Interviewer: The target is the ATP-dependent Clp protease adapter protein ClpS from Turicimonas muris, or possibly one domain of it: MSCSQTGSSTRVKPKVKPYKRPNRWSVILHNDDVTTMEFVVMLLKEVFGKSTEDAMTIMLKVHEEGRGVAGIYSKDLAETKMMKSREMARAEGYPLKITIEENE

The starting design is an 85-residue minibinder: MRRDRYFLMFKMLRRVFRKFLRRYKELAKKPLSRKELRLLLSQARFFRRMLMQMASNPNSGVSKEEIEEMLEEVEEVIEEIKKMQ

A model of the two together, with the target as the first chain:
């Protein structure tokens, strides 16, 4: 019988490296008195890929709480979406403030 | 949309709508600029659209009577704004 697991020879265990999460940046929409609710819903659908119901929920949070999370992404993607959102808002003459913040 | 998320959205909508009504009533105590009227009308029409969409959904946990009351309120606001234009 040659199948033995009690040998004293050197054994290399596979190591599992800590897994890093790539989506750690929130894109934040901030409330103002000029930007319309319809524009915010459209923005959330077009830039952030939200369903109509989810876009409405986020828009309502922005109005109720002063700010709302449009989505969570890697840093580069969050910056891209923030810049696109700002570009679209300014093209319509809206002062919508969009920021990003690291979650951890 | 799941039933519990729909109900949470309705509760937020109700709070934001009541805040809008209070703000509208305060603003309407004085003459409103054309820009102000346009913004208020846009907001009121958006609330109406949201409420009509919810009224057509037989989702549990959302009061049909309360939605209809809110619809009556927003229609009154829309008609008032139209008269000011």
């Amino acid at each position: 019988m040659s199948c033995s697991q009690t040998g004293s020879s050197t054994r290399v265990k596979p190591k599992v490296k800590p897994y890093k999460r790539p989506n750690r940046w929130s894109v934040i929409l901030h409330n103002d008195d000029v930007t319309t609710m319809e524009f915010v819903v459209m923005l959330l659908k077009e830039v952030f890929g939200k369903s109509t119901e989810d876009a409405m929920t986020i828009m309502l949070k922005v109005h109720e709480e002063g700010r709302g999370v449009a989505g969570i992404y890697s840093k580069d993607l969050a910056e891209t979406k923030m810049m696109k959102s700002r570009e679209m808002a300014r093209a319509e003459g809206y002062p919508l403030k969009i920021t990003i913040e690291e979650n951890e | 949309m799941r039933r519990d998320r729909y109900f949470l959205m309705f509760k937020m909508l109700r709070r934001v709508f009541r805040k809008f009504l209070r703000r509208y009533k305060e603003l309407a105590k004085k003459p409103l600029s054309r820009k102000e009227l346009r913004l208020l009308l846009s907001q009121a029409r958006f609330f109406r659209r949201m409420l009509m969409q919810m009224a057509s959904n037989p989702n549990s946990g959302v009061s049909k009577e309360e939605i209809e009351e809110m619809l009556e309120e927003v229609e009154e606001v829309i008609e008032e704004i139209k008269k000011m234009q």

Where do they meet?

Designer: The binder lays two helices against a mostly helical site. From helix 1, M9, M12, L13 and V16 cover the target's E53, M56, T57, L60, K61 and H63, while R15 forms a salt bridge with its E64. From helix 2, F46, F47 and M50 cover the target's M37, E38, M56 and M59, and R49 pairs with its E38. All structures and effects on binding here are computed, not measured.

Interviewer: What does Q43N do in the first round?

Designer: The predicted effect is strongly positive. On helix 2, glutamine has no lasting contact with the target. Asparagine, one carbon shorter, rests against the target's M37 and hydrogen-bonds to its backbone, and the binder's L39 gains contact with the target's T36. The shorter side chain probably holds its amide at a suitable distance, with less flexibility to lose on binding. N43 is carried forward.

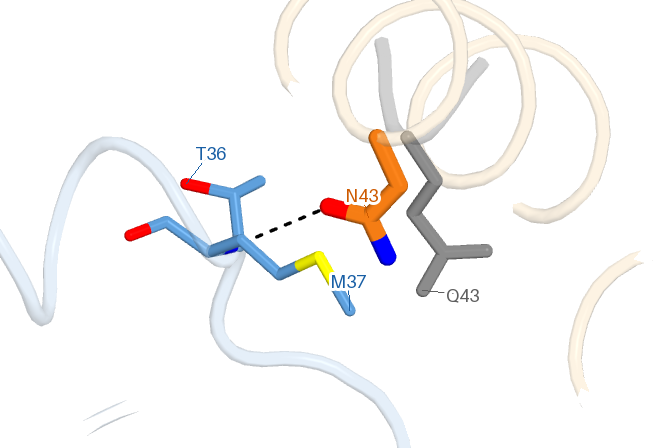
Q43N beside the target's T36 and M37, with the old side chain gray, the new one orange and target residues blue. In every panel, a dashed line is a polar contact in that particular model; the text goes by what most predictions agree on, which may be fewer bonds.

Interviewer: How do R15K and S42H compare with the best design so far?

Designer: Their predicted effect is strongly negative. On helix 1, arginine's salt bridge to the target's E64 disappears, and lysine only grazes that residue. On helix 2, histidine keeps serine's contact with the target's T36 and adds a hydrogen bond to E38, but the binder's F46 loses the target's M59. The broken bridge or the added bulk could be responsible. Neither substitution is kept.

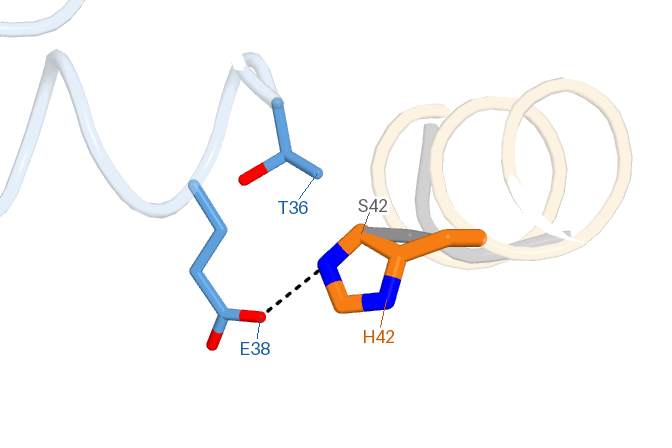
S42H with the target's T36 and E38.

Interviewer: What about R15Q?

Designer: It has a negative predicted effect and is dropped. Arginine lies along the target's E64 and pairs with its charge, whereas the shorter, uncharged glutamine hardly reaches it. Since nothing else is substituted, this suggests that the pairing matters.

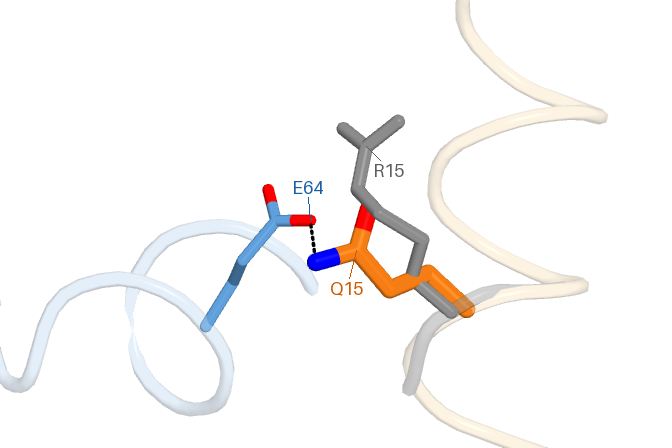
R15Q with the target's E64.

Interviewer: The next round combines L39I and Q53H, both on helix 2. What happens?

Designer: The predicted effect is positive. Leucine touches the target's loop residues V34 and T36, while isoleucine keeps only V34. The binder's Q53 merely brushes the target's M56, but histidine there hydrogen-bonds to the target's E53, whose carboxylate is a natural acceptor for a ring NH. That bond may help, though neither substitution is isolated. Both join N43 in the best design so far.

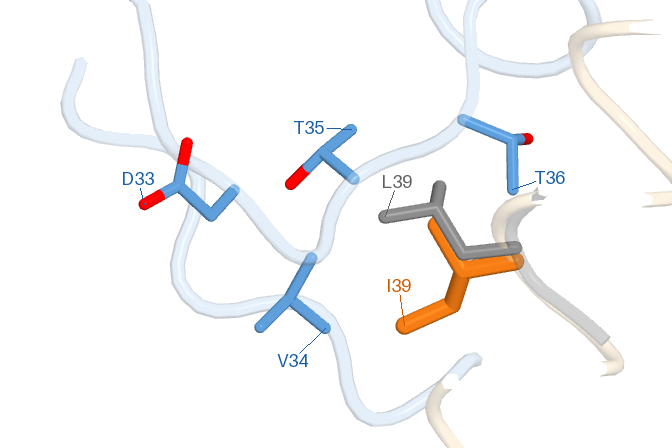
L39I near the target's D33, V34, T35 and T36.

Interviewer: And R5N with Y6H, near the start of helix 1?

Designer: Together they have a neutral predicted effect. Asparagine gives up arginine's salt bridge to the target's D54. Histidine lies against the target's E53 and hydrogen-bonds to it, where tyrosine only skims it. The changes may cancel, or both may matter little. The pair is set aside.

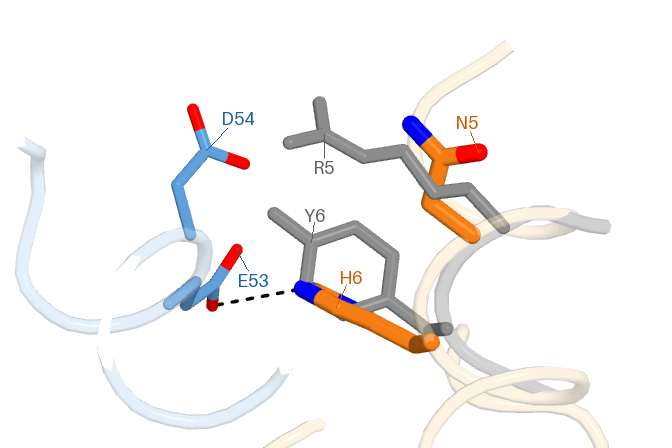
Y6H and R5N with the target's E53 and D54.

Interviewer: How does R5Y fare with R15K?

Designer: The prediction is neutral, so neither is adopted. Tyrosine trades the salt bridge to the target's D54 for hydrogen bonds to D54, T57 and the backbone of E53. Both it and the binder's Y6 settle against E53, with Y6 also hydrogen-bonding there. This time the binder's K15 keeps the bridge to the target's E64. Lysine can therefore be tolerated, and the earlier losses at position 15 may reflect whether the bridge forms.

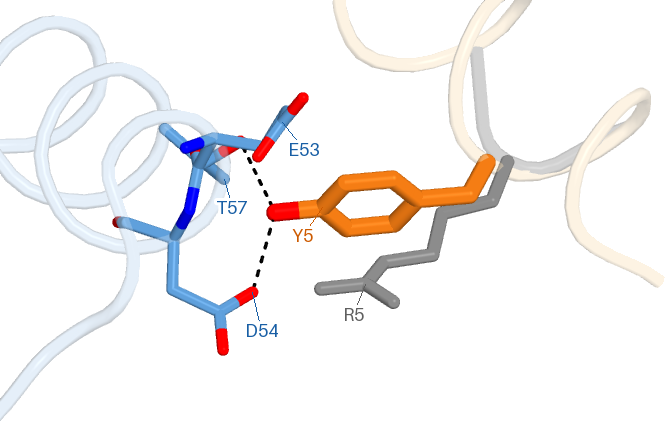
R5Y with the target's E53, D54 and T57.

Interviewer: What comes of S63P and E65K?

Designer: Their predicted effect is negligible, and they are left out. These binder positions, in a loop and on helix 3, have no persistent target contact before or after. The binder's Y6 picks up a hydrogen bond to the target's E53, with no evident benefit.

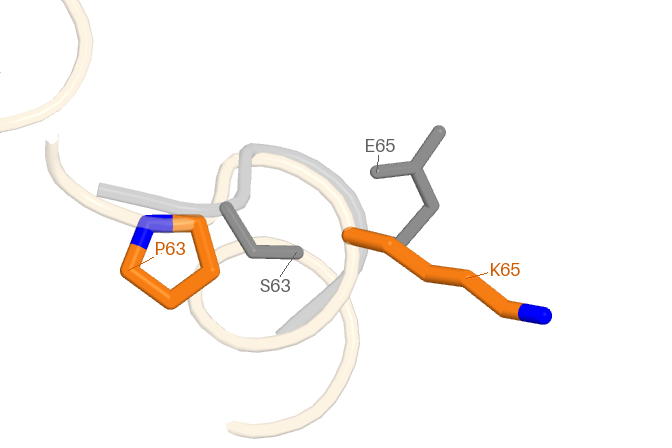
S63P and E65K, with no target residue close enough to be drawn.

Interviewer: What does R5K do?

Designer: It is neutral in the prediction. Lysine preserves the positive charge and the salt bridge to the target's D54, so the chemistry changes little. R5 stays.

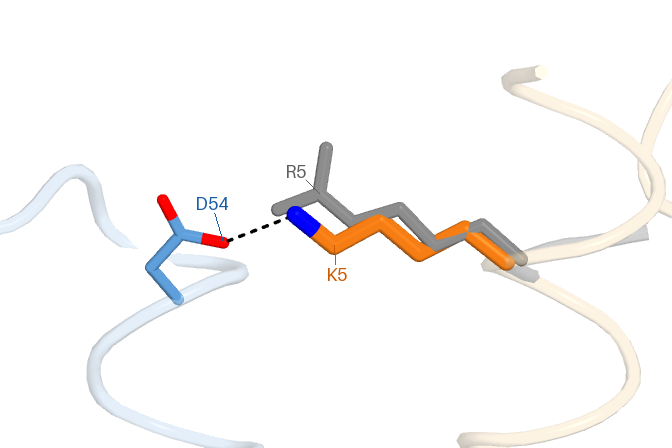
R5K with the target's D54.

Interviewer: And F47Q, on helix 2?

Designer: The predicted effect is neutral. Glutamine touches the target's M37 as phenylalanine does, so an aromatic ring seems unnecessary here. The binder's H53 also loses its hydrogen bond to the target's E53, which cautions against crediting that bond for the earlier gain. F47 remains.

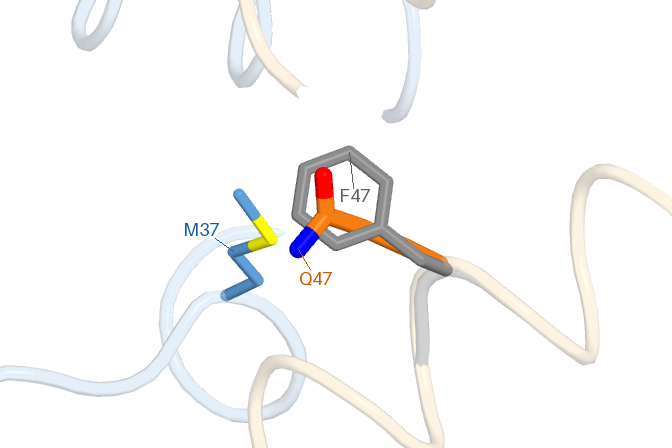
F47Q with the target's M37.

Interviewer: What follows from Y6F with K19R?

Designer: The pair has no appreciable predicted effect and is not kept. Removing tyrosine's hydroxyl ends a marginal contact with the target's E53. Farther along helix 1, arginine donates a hydrogen bond to the backbone of the target's H63, just as lysine does.

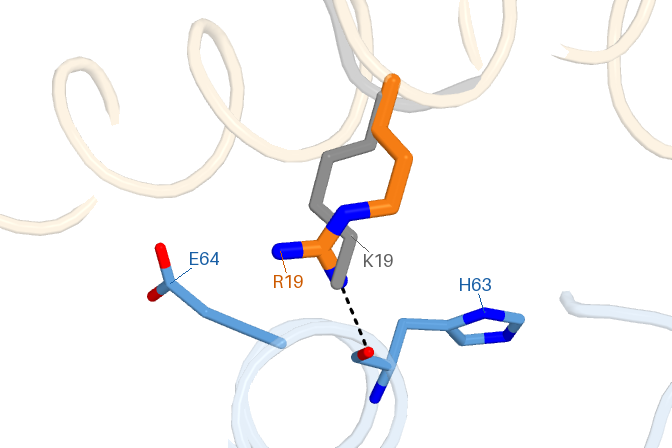
K19R with the target's H63 and E64.

Interviewer: And K19H by itself?

Designer: That also comes out neutral. The shorter histidine loses the backbone bond to the target's H63, and the binder's V16 slips away from the target's E64. Those contacts appear dispensable, though K19 stays in place.

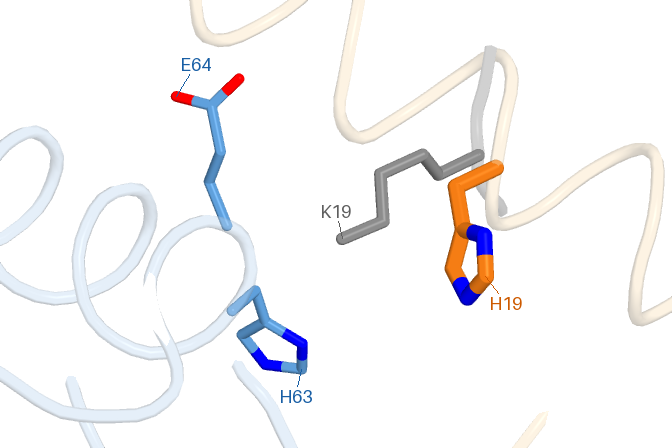
K19H with the target's H63 and E64.

Interviewer: How does M9L do in its round?

Designer: Its predicted effect is neutral. Methionine on helix 1 rests on the target's M56, and the branched leucine touches E53 and T57 as well, while the binder's V16 loses the target's E64. Either hydrophobic side chain seems adequate, and M9 is retained.

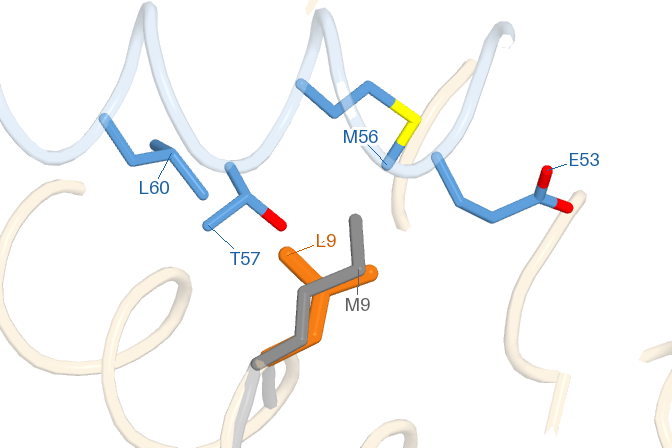
M9L with the target's E53, M56, T57 and L60.

Interviewer: What about F46Q?

Designer: The prediction is essentially unchanged. From helix 2, phenylalanine spans the target's M37, E38, V41 and M59, whereas glutamine keeps only M37. The binder's H53 settles against the target's E53 and M56, and its V16 loses the target's H63. The contacts do not clearly explain why removing so much packing costs so little. F46 stays.

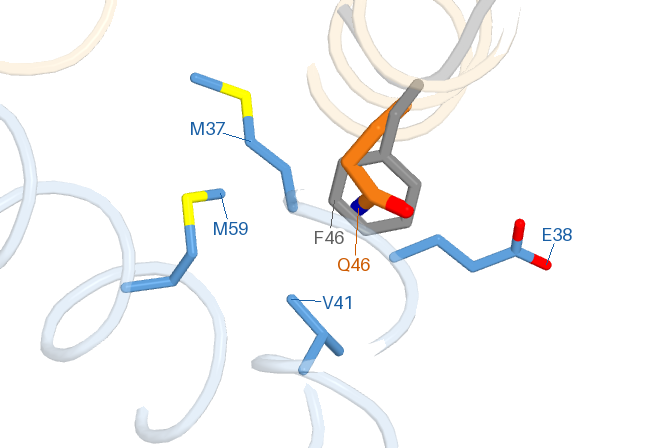
F46Q with the target's M37, E38, V41 and M59.

Interviewer: What happens with R5Q and R49K together?

Designer: The predicted effect is neutral, and both are passed over. The arginines' salt bridges, to the target's D54 and E38 respectively, vanish, and neither replacement finds a steady partner. Exposed charge pairs often contribute little because water competes for them, which may apply here.

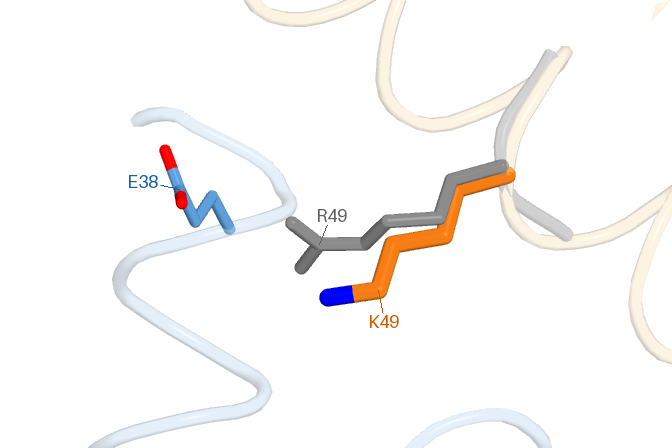
R49K with the target's E38.

Interviewer: And R49L?

Designer: It too has a neutral predicted effect. Leucine cannot pair with the target's E38 and makes no stable contact, while the binder's Y6 leans on the target's E53 and hydrogen-bonds to it. The helix 2 bridge again looks optional, but R49 remains.

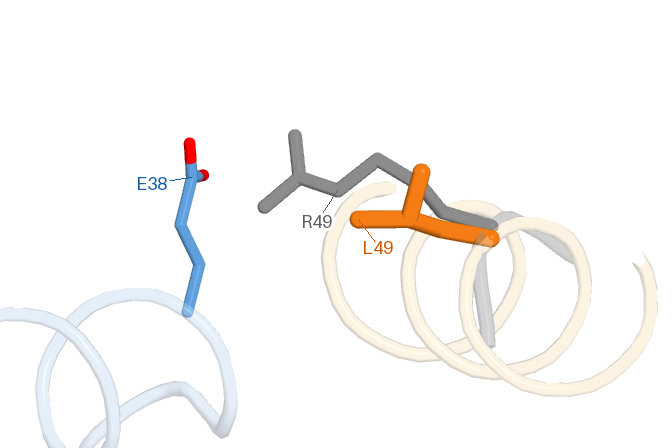
R49L with the target's E38.

Interviewer: How about M9L combined with R49D?

Designer: Their predicted effect is negligible, so neither is taken up. Leucine again adds the target's E53 and T57 to M56, and the binder's V16 loses the target's H63 and E64. Aspartate reverses the charge at position 49 and loses the bridge to the target's E38. It has no steady contact, so it may sit too far away to be repelled much.

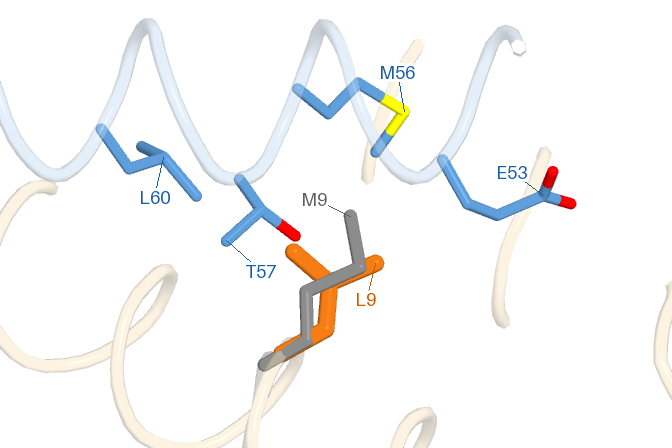
M9L with the target's E53, M56, T57 and L60.

Interviewer: And R5Q with H53N?

Designer: The predicted effect is neutral, and the pair is not adopted. Glutamine loses the bridge to the target's D54, and asparagine loses histidine's hydrogen bond to the target's E53. Neither makes a lasting contact instead. This further weakens the case that the histidine's bond explains the gain from L39I and Q53H.

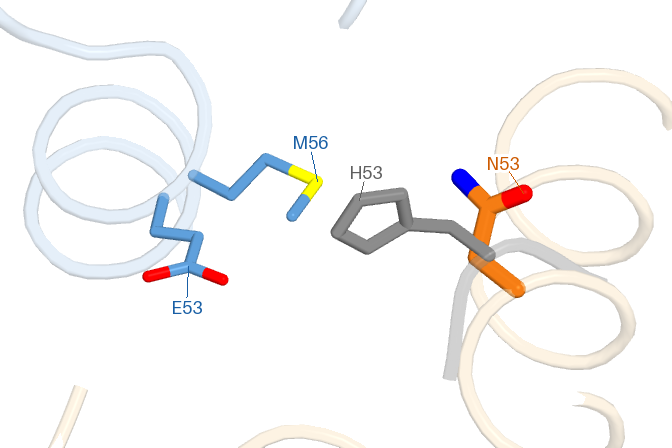
H53N with the target's E53 and M56.

Interviewer: Which design is best overall?

Designer: The one carrying L39I, Q43N and Q53H. It has a confidently modelled interface and a large predicted advantage over the start. Its sequence is: MRRDRYFLMFKMLRRVFRKFLRRYKELAKKPLSRKELRILLSNARFFRRMLMHMASNPNSGVSKEEIEEMLEEVEEVIEEIKKMQ

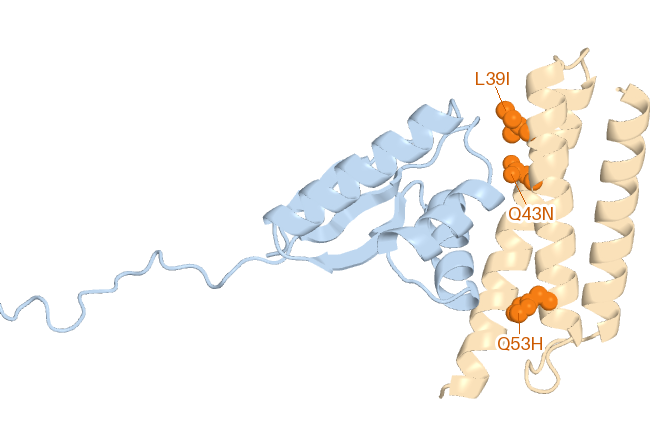
The final complex, with the target pale blue, the binder pale orange and the side chains that differ from the start as orange spheres.

Interviewer: So what does this target want from a binder?

Designer: The predictions most clearly favor asparagine at binder position 43, reaching the backbone of the target's M37, and a long, positively charged side chain at 15 that pairs with the target's E64. Arginine is the safer choice there, since lysine holds the bridge inconsistently. They also favor I39 and H53 together, although the reason remains uncertain.

The binder's M9, M12, L13, V16 and M50 supply hydrophobic cover around the target's M56, M59 and L60. Of these, only position 9 is varied, and it accepts leucine. Binder positions 46 and 47 each tolerate glutamine, and the polar contacts from 5, 19 and 49 appear optional. The predictions argue against glutamine at 15 or 43, against combining K15 with H42, and against assuming that an extra hydrogen bond means a better design.